Q: What surface does the binder cover on this target, the UPF0473 protein A6M13_01190 from Caryophanon?

The target sequence is: MEEQTFTLQNEVGEDVTCRVVFTFDAEEHSYVLFTVVGDETGQVSALRYILDDNGELSDFADIETDEEWAMVEEVMNTIVSEFSEDQQNFITVTNEQGDDVEFQILHRFQHPETQKDYLFYGDLDDNGMVTEVFASAYASGNNGEVLDLLPIETDDEWAFVEAVLQSLQGEQ

The starting binder, a 66-residue minibinder, is: SLRMPSAKRRERARLERILRRIMRRLEERAREGRESGGKGPQSERVLARLRQQFEDFFQREMEKLN

In silico complex, binder last:
Amino acid sequence: MEEQTFTLQNEVGEDVTCRVVFTFDAEEHSYVLFTVVGDETGQVSALRYILDDNGELSDFADIETDEEWAMVEEVMNTIVSEFSEDQQNFITVTNEQGDDVEFQILHRFQHPETQKDYLFYGDLDDNGMVTEVFASAYASGNNGEVLDLLPIETDDEWAFVEAVLQSLQGEQ
Amino acid sequence: SLRMPSAKRRERARLERILRRIMRRLEERAREGRESGGKGPQSERVLARLRQQFEDFFQREMEKLN
Repeated sequence: MEEQTFTLQNEVGEDVTCRVVFTFDAEEHSYVLFTVVGDETGQVSALRYILDDNGELSDFADIETDEEWAMVEEVMNTIVSEFSEDQQNFITVTNEQGDDVEFQILHRFQHPETQKDYLFYGDLDDNGMVTEVFASAYASGNNGEVLDLLPIETDDEWAFVEAVLQSLQGEQ
Repeated sequence: SLRMPSAKRRERARLERILRRIMRRLEERAREGRESGGKGPQSERVLARLRQQFEDFFQREMEKLN
């Protein structure tokens, strides 16, 4: 476990573990962006902090001014949106030569009866046009991330997947 | 046929993509600020500091994956 954490206390004195997302300095204060371990919403929060003598985050304080909040929220939104967009739009796969290749996710869809998840992914040329399309099933995580690509195994699956692809490629 | 790389390699690739996009956004913000006379919510000095701190943060996270 190499994630940086720190502890806050709630109103009844119980320890709440917080996972650091990002830290940054402005001219007068340093800020930590964090999530609360166990909070299923995944909401990112922010506090001021000072490093203690051991280099650990301490002396947490509330963010006070509107100007301060505007800056902190802009940094927070940048991080959250970029991580969310990457999760939604890109995967990395190893090709037959053993090289890691990045692909754009083109479409996600689910079989209406089996609930199995599928995606199309592909490469884009310099003009942003799709040059090659691949299909896979996938295992999804709690936040919609692609945890693993899974084989499309049966003729019925392939027929379903191909029908979806044809409908997306049609001009209708 | 294509396969998913290991979890560490996937996470490293993800971090590299995200850093590139963040750097592009911050440079665009800095250019917009110069063109509008510095009226953005963040000064050029703050944006330069943020770019360095994002670069440092992501490099540290990627080193954990080696």

A: It covers a helical stretch and neighbouring strands, where acidic residues such as the target's Glu82, Asp86 and Glu102 surround hydrophobic ones such as Phe22, Phe24 and Phe83. The binder meets them with an N-terminal loop and two helices. None of these binders has been made or assayed; all structures and outcomes are computed. Each mutant is built on the running best, initially the starting design, and its substitutions are kept only if it does better.

Q: Is the mutant with Pro5→Leu, Arg17→Phe and Arg20→Glu predicted to bind more or less avidly than the running best?

A: Less avidly. Pro5 rests on the target's Thr92, Val93 and Asp100. Arg17 forms salt bridges with the target's Asp86 and Glu102, and Arg20 also pairs with Glu102. The mutant cannot be placed reliably. Removing positive charge from an acidic patch is a plausible cause, though no substitution is isolated.

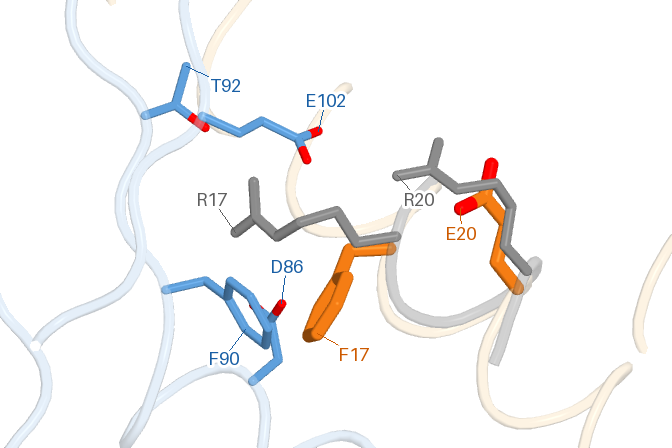
Arg17→Phe and Arg20→Glu overlaid on the earlier pose, with old side chains gray, new ones orange, and the target's Asp86, Phe90, Thr92 and Glu102 blue. Only one of the repeated predictions is pictured each time, with dashes for its possible hydrogen bonds; some don't hold up in repeat predictions, and the text doesn't count them.

Q: Would Arg9→Ser, Phe58→Leu and Lys64→Arg together hurt binding?

A: Yes, they are predicted to hurt badly. Arg9 pairs with the target's Asp100, Phe58 lies against its Phe83, and Lys64 only grazes its Glu2. No dependable pose emerges. Serine gives up the charge and leucine the aromatic ring, so either could be responsible.

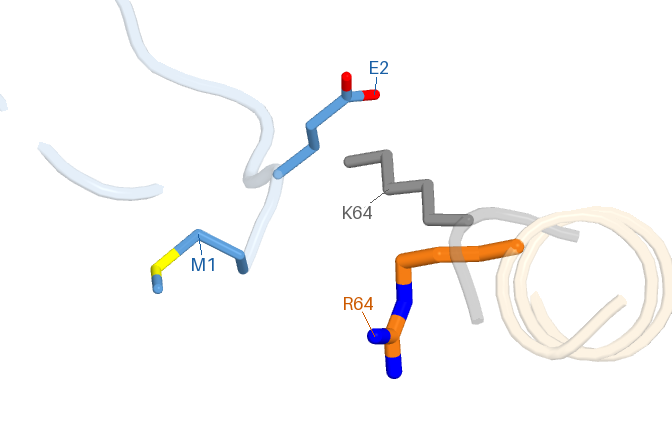
Lys64→Arg beside the target's Met1 and Glu2.

Q: Tell me whether the Leu50→Thr mutant gains or loses affinity.

A: It loses predicted affinity. Leu50, in the second helix, nestles against the target's Phe24 and Val75, whereas the mutant's placement is uncertain. Threonine is shorter, more polar and less comfortable in a helix, so it probably fits this hydrophobic spot poorly.

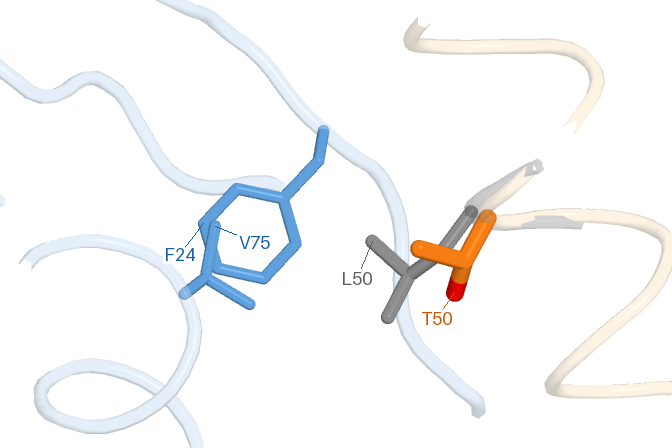
Leu50→Thr near the target's Phe24 and Val75.

Q: Where does the Arg17→Tyr mutant land relative to the running best?

A: Far below it in predicted binding. Besides its salt bridges, this first-helix arginine lies against the target's Phe90 and hydrogen-bonds to its Thr92. The mutant has no trustworthy pose. A rigid, neutral ring presumably cannot replace a flexible chain with a charged tip.

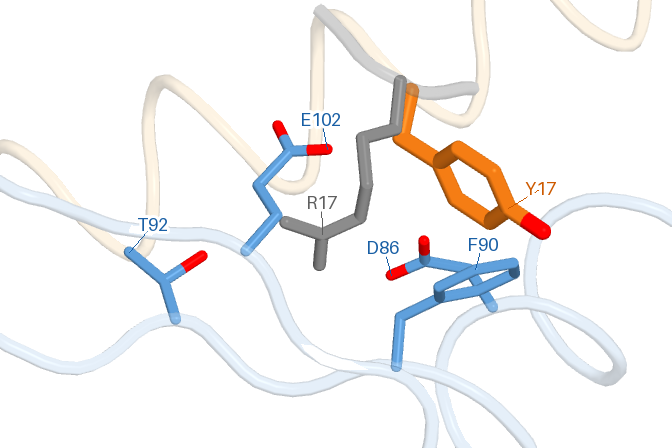
Arg17→Tyr overlaid on the earlier pose, among the target's Asp86, Phe90, Thr92 and Glu102.

Q: Describe the change in predicted affinity from Arg29→Met.

A: It holds about steady, so Arg29 stays. Methionine loses the salt bridge to the target's Glu74 but still leans on that residue, and the binder's Gln42 gains a hydrogen bond to it. This charge pair, late in the first helix, seems dispensable.

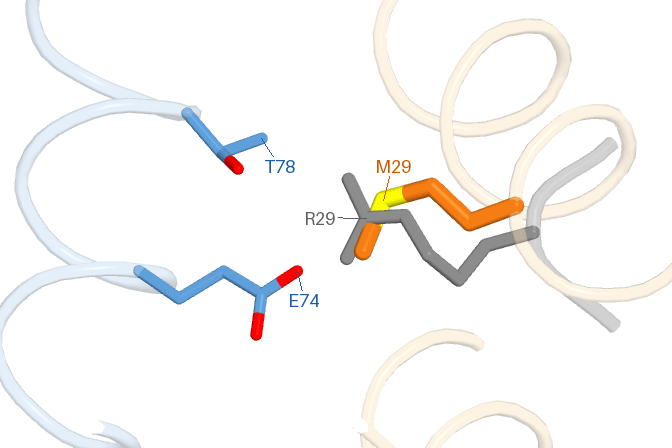
Arg29→Met beside the target's Glu74 and Thr78.

Q: Does the Phe57→Pro mutant bind more tightly than the running best?

A: No, far less tightly, by prediction. Phe57 meets the target's Phe22 ring to ring, and the mutant finds no clear pose. Proline both removes the aromatic group and tends to break helices, and either could explain the loss.

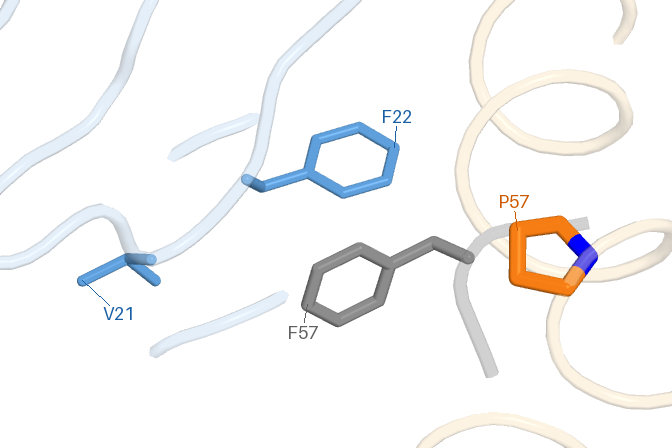
Phe57→Pro overlaid on the earlier pose, near the target's Val21 and Phe22.

Q: With Arg21→Gln, Phe54→Trp and Phe57→Met, is binding more or less avid?

A: Much less avid, the prediction says. Arg21 pairs with the target's Glu82 and Glu85, while Phe54 sits among its Phe22, Val75 and Ile79, with Phe57 alongside. The new arrangement is unresolved. Lost charge, a bulkier ring at 54 and a missing ring at 57 could each contribute.

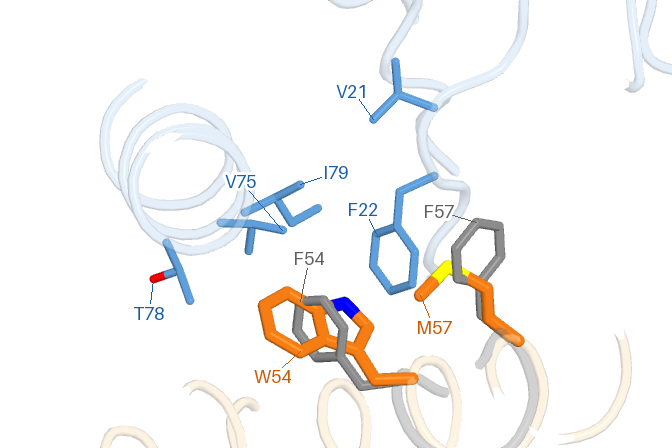
Phe54→Trp and Phe57→Met overlaid on the earlier pose, by the target's Phe22, Val75 and Ile79.

Q: Would combining Leu2→Pro, Phe57→Glu and Lys64→Pro hurt how the binder sticks?

A: Yes, a large loss is predicted, with no reliable pose. Leu2, in the N-terminal loop, touches the target's Val93, Asn95, Phe103 and Tyr121. Glu57 would bring charge to the target's hydrophobic Phe22, and Pro64 could fray the second helix. This mutant cannot separate those effects.

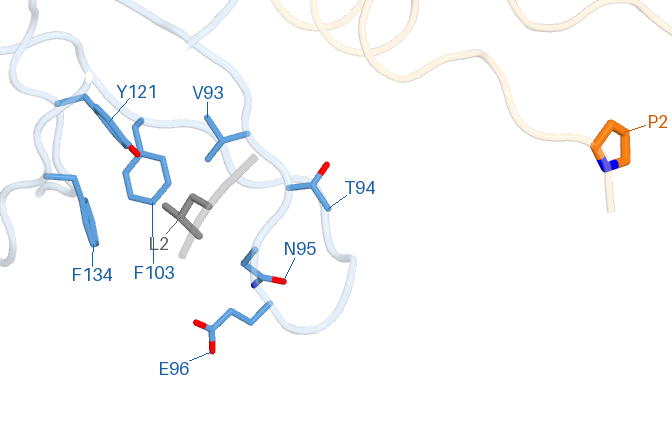
Leu2→Pro overlaid on the earlier pose, near the target's Val93, Asn95, Phe103 and Tyr121.

Q: Does Leu50→Met gain or lose affinity?

A: It loses predicted affinity, and the fit against the target's Phe24 and Val75 gives way to an uncertain pose. Methionine is hydrophobic but unbranched and more flexible. Taken with threonine, this suggests that leucine's particular shape matters.

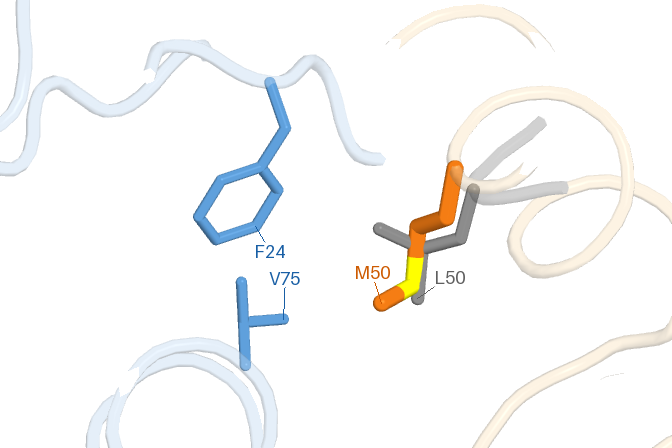
Leu50→Met near the target's Phe24 and Val75.

Q: Where does Ser1→Ala land against the running best?

A: About on par in the prediction, so Ser1 remains. Serine makes a backbone hydrogen bond with the target's Glu96, while alanine keeps no lasting contact. A bond at the mobile tip of the chain apparently adds little.

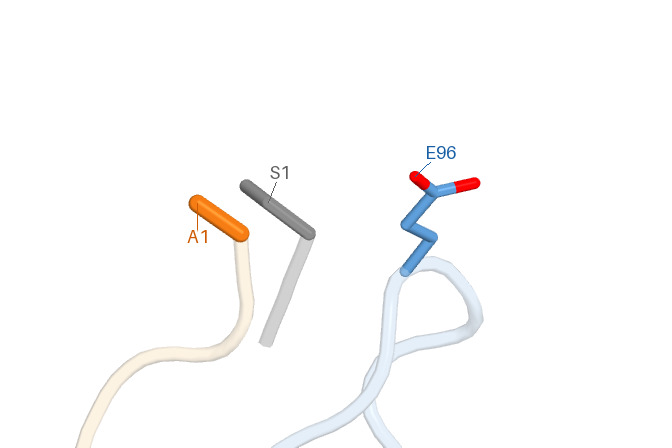
Ser1→Ala beside the target's Glu96.

Q: How does predicted affinity respond to Lys64→Asp?

A: It hardly moves, and Lys64 is retained. Lysine brushes the target's Glu2, whereas aspartate rests on its Met1. Elsewhere, Arg9 gains a hydrogen bond to the backbone of the target's Gly98, and Arg21 trades its salt bridge with the target's Glu85 for contacts with Glu82's backbone and Asp86. Charge seems unimportant at this peripheral position.

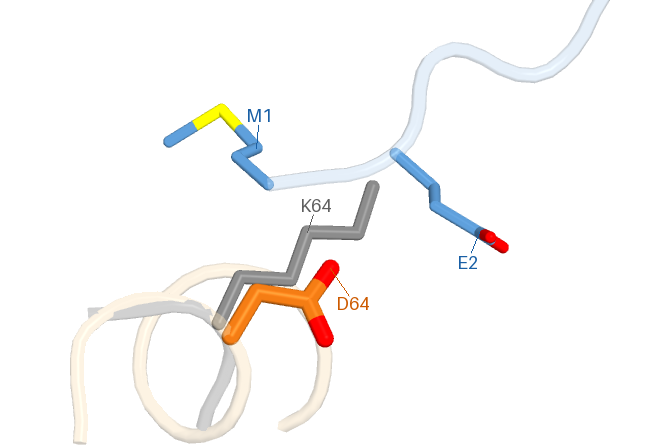
Lys64→Asp beside the target's Met1 and Glu2.

Q: Does Arg17→Glu make the binder hold more tightly?

A: No, less tightly in the prediction, with no settled pose. Glutamate cannot keep the salt bridges to the target's Asp86 and Glu102 and would probably repel both. Tyrosine costs even more, though, so the loss of arginine's own interactions is the likelier common cause.

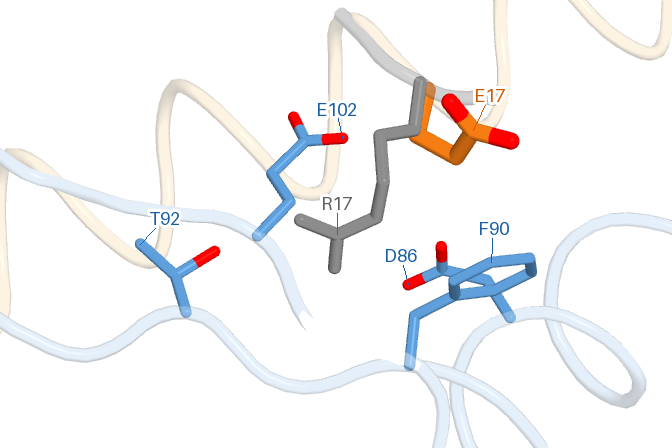
Arg17→Glu overlaid on the earlier pose, among the target's Asp86, Phe90, Thr92 and Glu102.

Q: Is the Arg14→Glu mutant more or less avid?

A: It is predicted to be far less avid. Arg14, a helical turn before Arg17, lies across the target's Phe83 and pairs with its Asp86. The mutant cannot be positioned with confidence. Glutamate probably offers Phe83 less surface while setting like charge against Asp86.

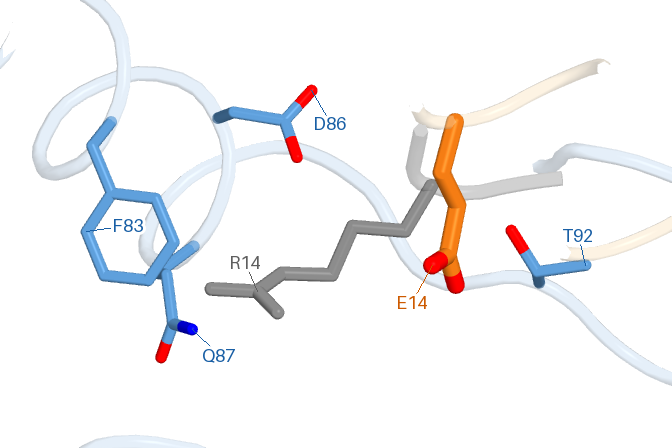
Arg14→Glu near the target's Phe83 and Asp86.

Q: Would Leu2→Pro alone hurt binding?

A: No, it is predicted to help greatly, and this mutant becomes the running best. Proline gives up leucine's contacts with the target's Val93, Asn95, Phe103 and Tyr121 and touches its Leu149 instead. Those contacts do not explain the gain; perhaps proline stiffens the loop in a useful shape. The earlier loss with Pro2 therefore probably comes from Phe57→Glu, Lys64→Pro or the combination.

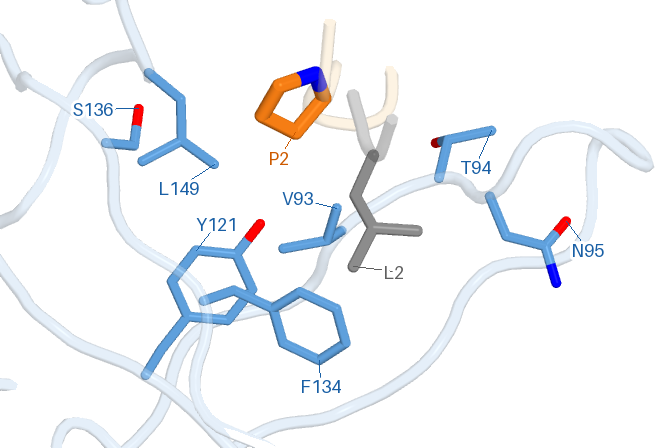
Leu2→Pro near the target's Val93, Tyr121 and Leu149.

Q: Tell me whether affinity is gained or lost with Arg29→His, Arg49→Asn and Phe58→Tyr.

A: Predicted affinity is lost. His29 hydrogen-bonds to the target's Glu74 in place of a salt bridge. Asn49 bonds to the backbone of the target's Asp25, which arginine only skims. Tyr58 loses phenylalanine's hold on the target's Phe83, as does Arg14, although Ile22 gains contact there. Arg20 also parts from the target's Glu102. Since methionine is tolerated at 29, disturbance around Phe83 is a plausible but unproven cause.

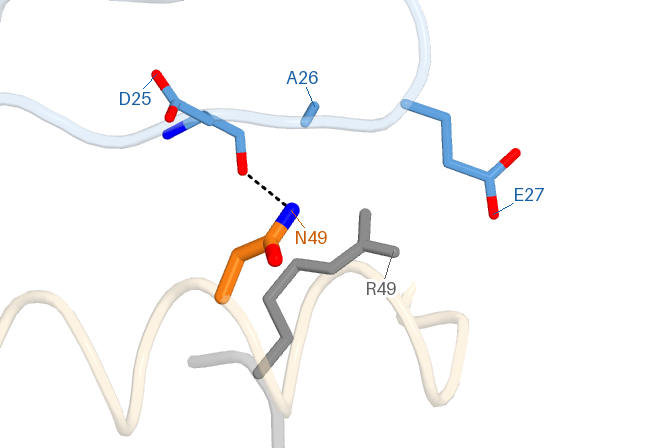
Arg49→Asn beside the target's Asp25, Ala26 and Glu27.

Q: Where does the mutant with Met4→Leu, Ala7→Pro and Gln42→Leu land?

A: Above the running best in predicted binding, so all three carry forward. Leu4 keeps methionine's contacts with the target's Val146, Asp148 and Leu149 and adds Leu147. Position 7 makes no lasting contact either way. Leu42, in the loop between the helices, settles on the target's Met71 and Glu74, where glutamine has no steady partner.

The binder's Pro41 also reaches the target's Ala70 and Glu74, and Arg10 bonds to the backbone of its Leu147, while Pro2 lets go of Leu149. Added hydrophobic contact in both loops may explain the gain, but no single substitution can be credited.

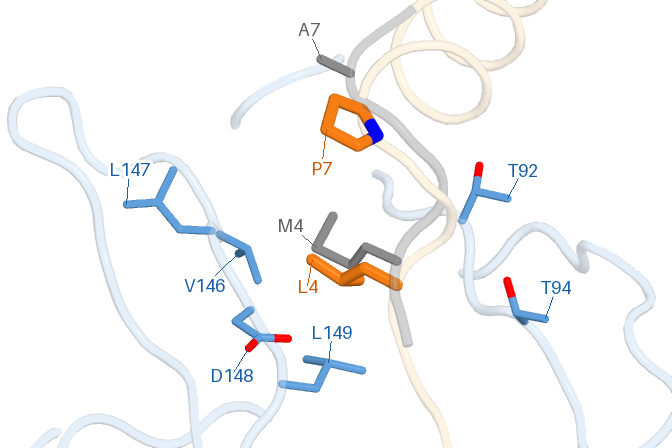
Met4→Leu and Ala7→Pro, with the target's Thr92, Thr94 and Val146 through Leu149.

Q: Describe the change in predicted affinity from Leu4→Phe, Arg17→Lys and Phe54→Trp.

A: It falls steeply, leaving no credible pose. Larger rings may crowd Leu4's place against the target's Val146 through Leu149, and Phe54's against its Phe22 and Ile79. Lysine keeps the charge at 17 but lacks arginine's broad hydrogen-bonding head, which reaches the target's Asp86 and Thr92. Any of these could matter.

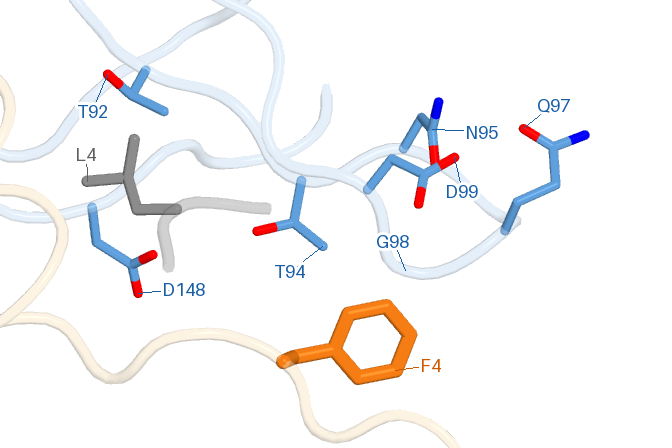
Leu4→Phe overlaid on the earlier pose, near the target's Thr92, Thr94 and Asp148.

Q: Does the Glu63→Asp mutant bind more tightly?

A: No, about as tightly by prediction, so Glu63 stays. Neither side chain, near the end of the second helix, keeps contact with the target, and the charge is unchanged.

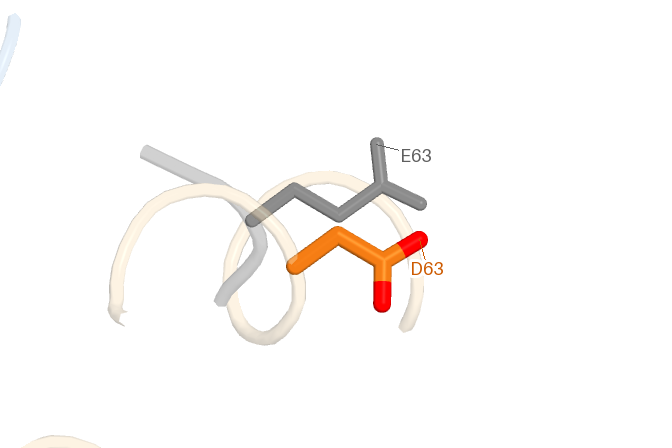
Glu63→Asp, with no target residue close enough to draw.

Q: Does Gln53→Tyr bind more or less avidly than the running best?

A: Far less avidly, as modelled. Tyrosine still lies against the target's Phe24 and Asp25 but loses glutamine's hydrogen bond to Asp25, and the binder's Pro41 slips off the target's Ala70. The amide probably supplies a well-aimed polar contact that the bulky ring cannot.

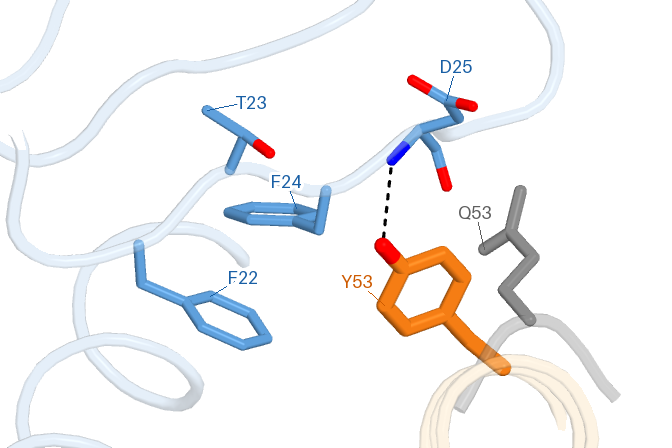
Gln53→Tyr beside the target's Phe22, Phe24 and Asp25.

Q: Which design is best overall?

A: The one carrying Leu2→Pro, Met4→Leu, Ala7→Pro and Gln42→Leu. It is predicted to bind far better than the start, with a confidently modelled interface.

Its sequence is: SPRLPSPKRRERARLERILRRIMRRLEERAREGRESGGKGPLSERVLARLRQQFEDFFQREMEKLN

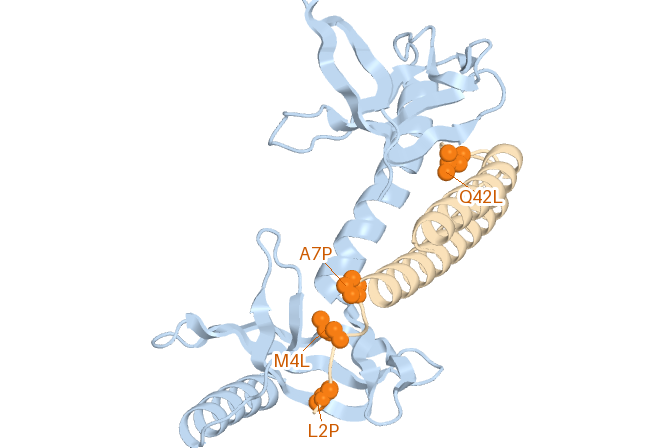
The final complex, with the target pale blue, the binder pale orange and side chains that differ from the start as orange spheres.

Q: What does this target want from a binder?

A: The predictions favor arginines along the first helix, most clearly Arg14 and Arg17, whose tips reach the target's Asp86 while their chains cover its Phe83 and Phe90. Arg9, Arg20, Arg21 and Arg25 also pair with target acids, though none is varied alone.

On the second helix, they favor Leu50 against the target's Phe24 and Val75, Gln53 bonding to its Asp25, and Phe57 against its Phe22. Phe54 and Phe58 are worth keeping, on evidence from combined substitutions only. In the loops, they favor proline at 2, and Leu4 and Leu42 as a set with Pro7 at the start of the first helix.

Binder positions 1, 29, 63 and 64 tolerate the single substitutions tried. The predictions argue against acids at 14 or 17, tyrosine at 17 or 53, threonine or methionine at 50, and proline at 57.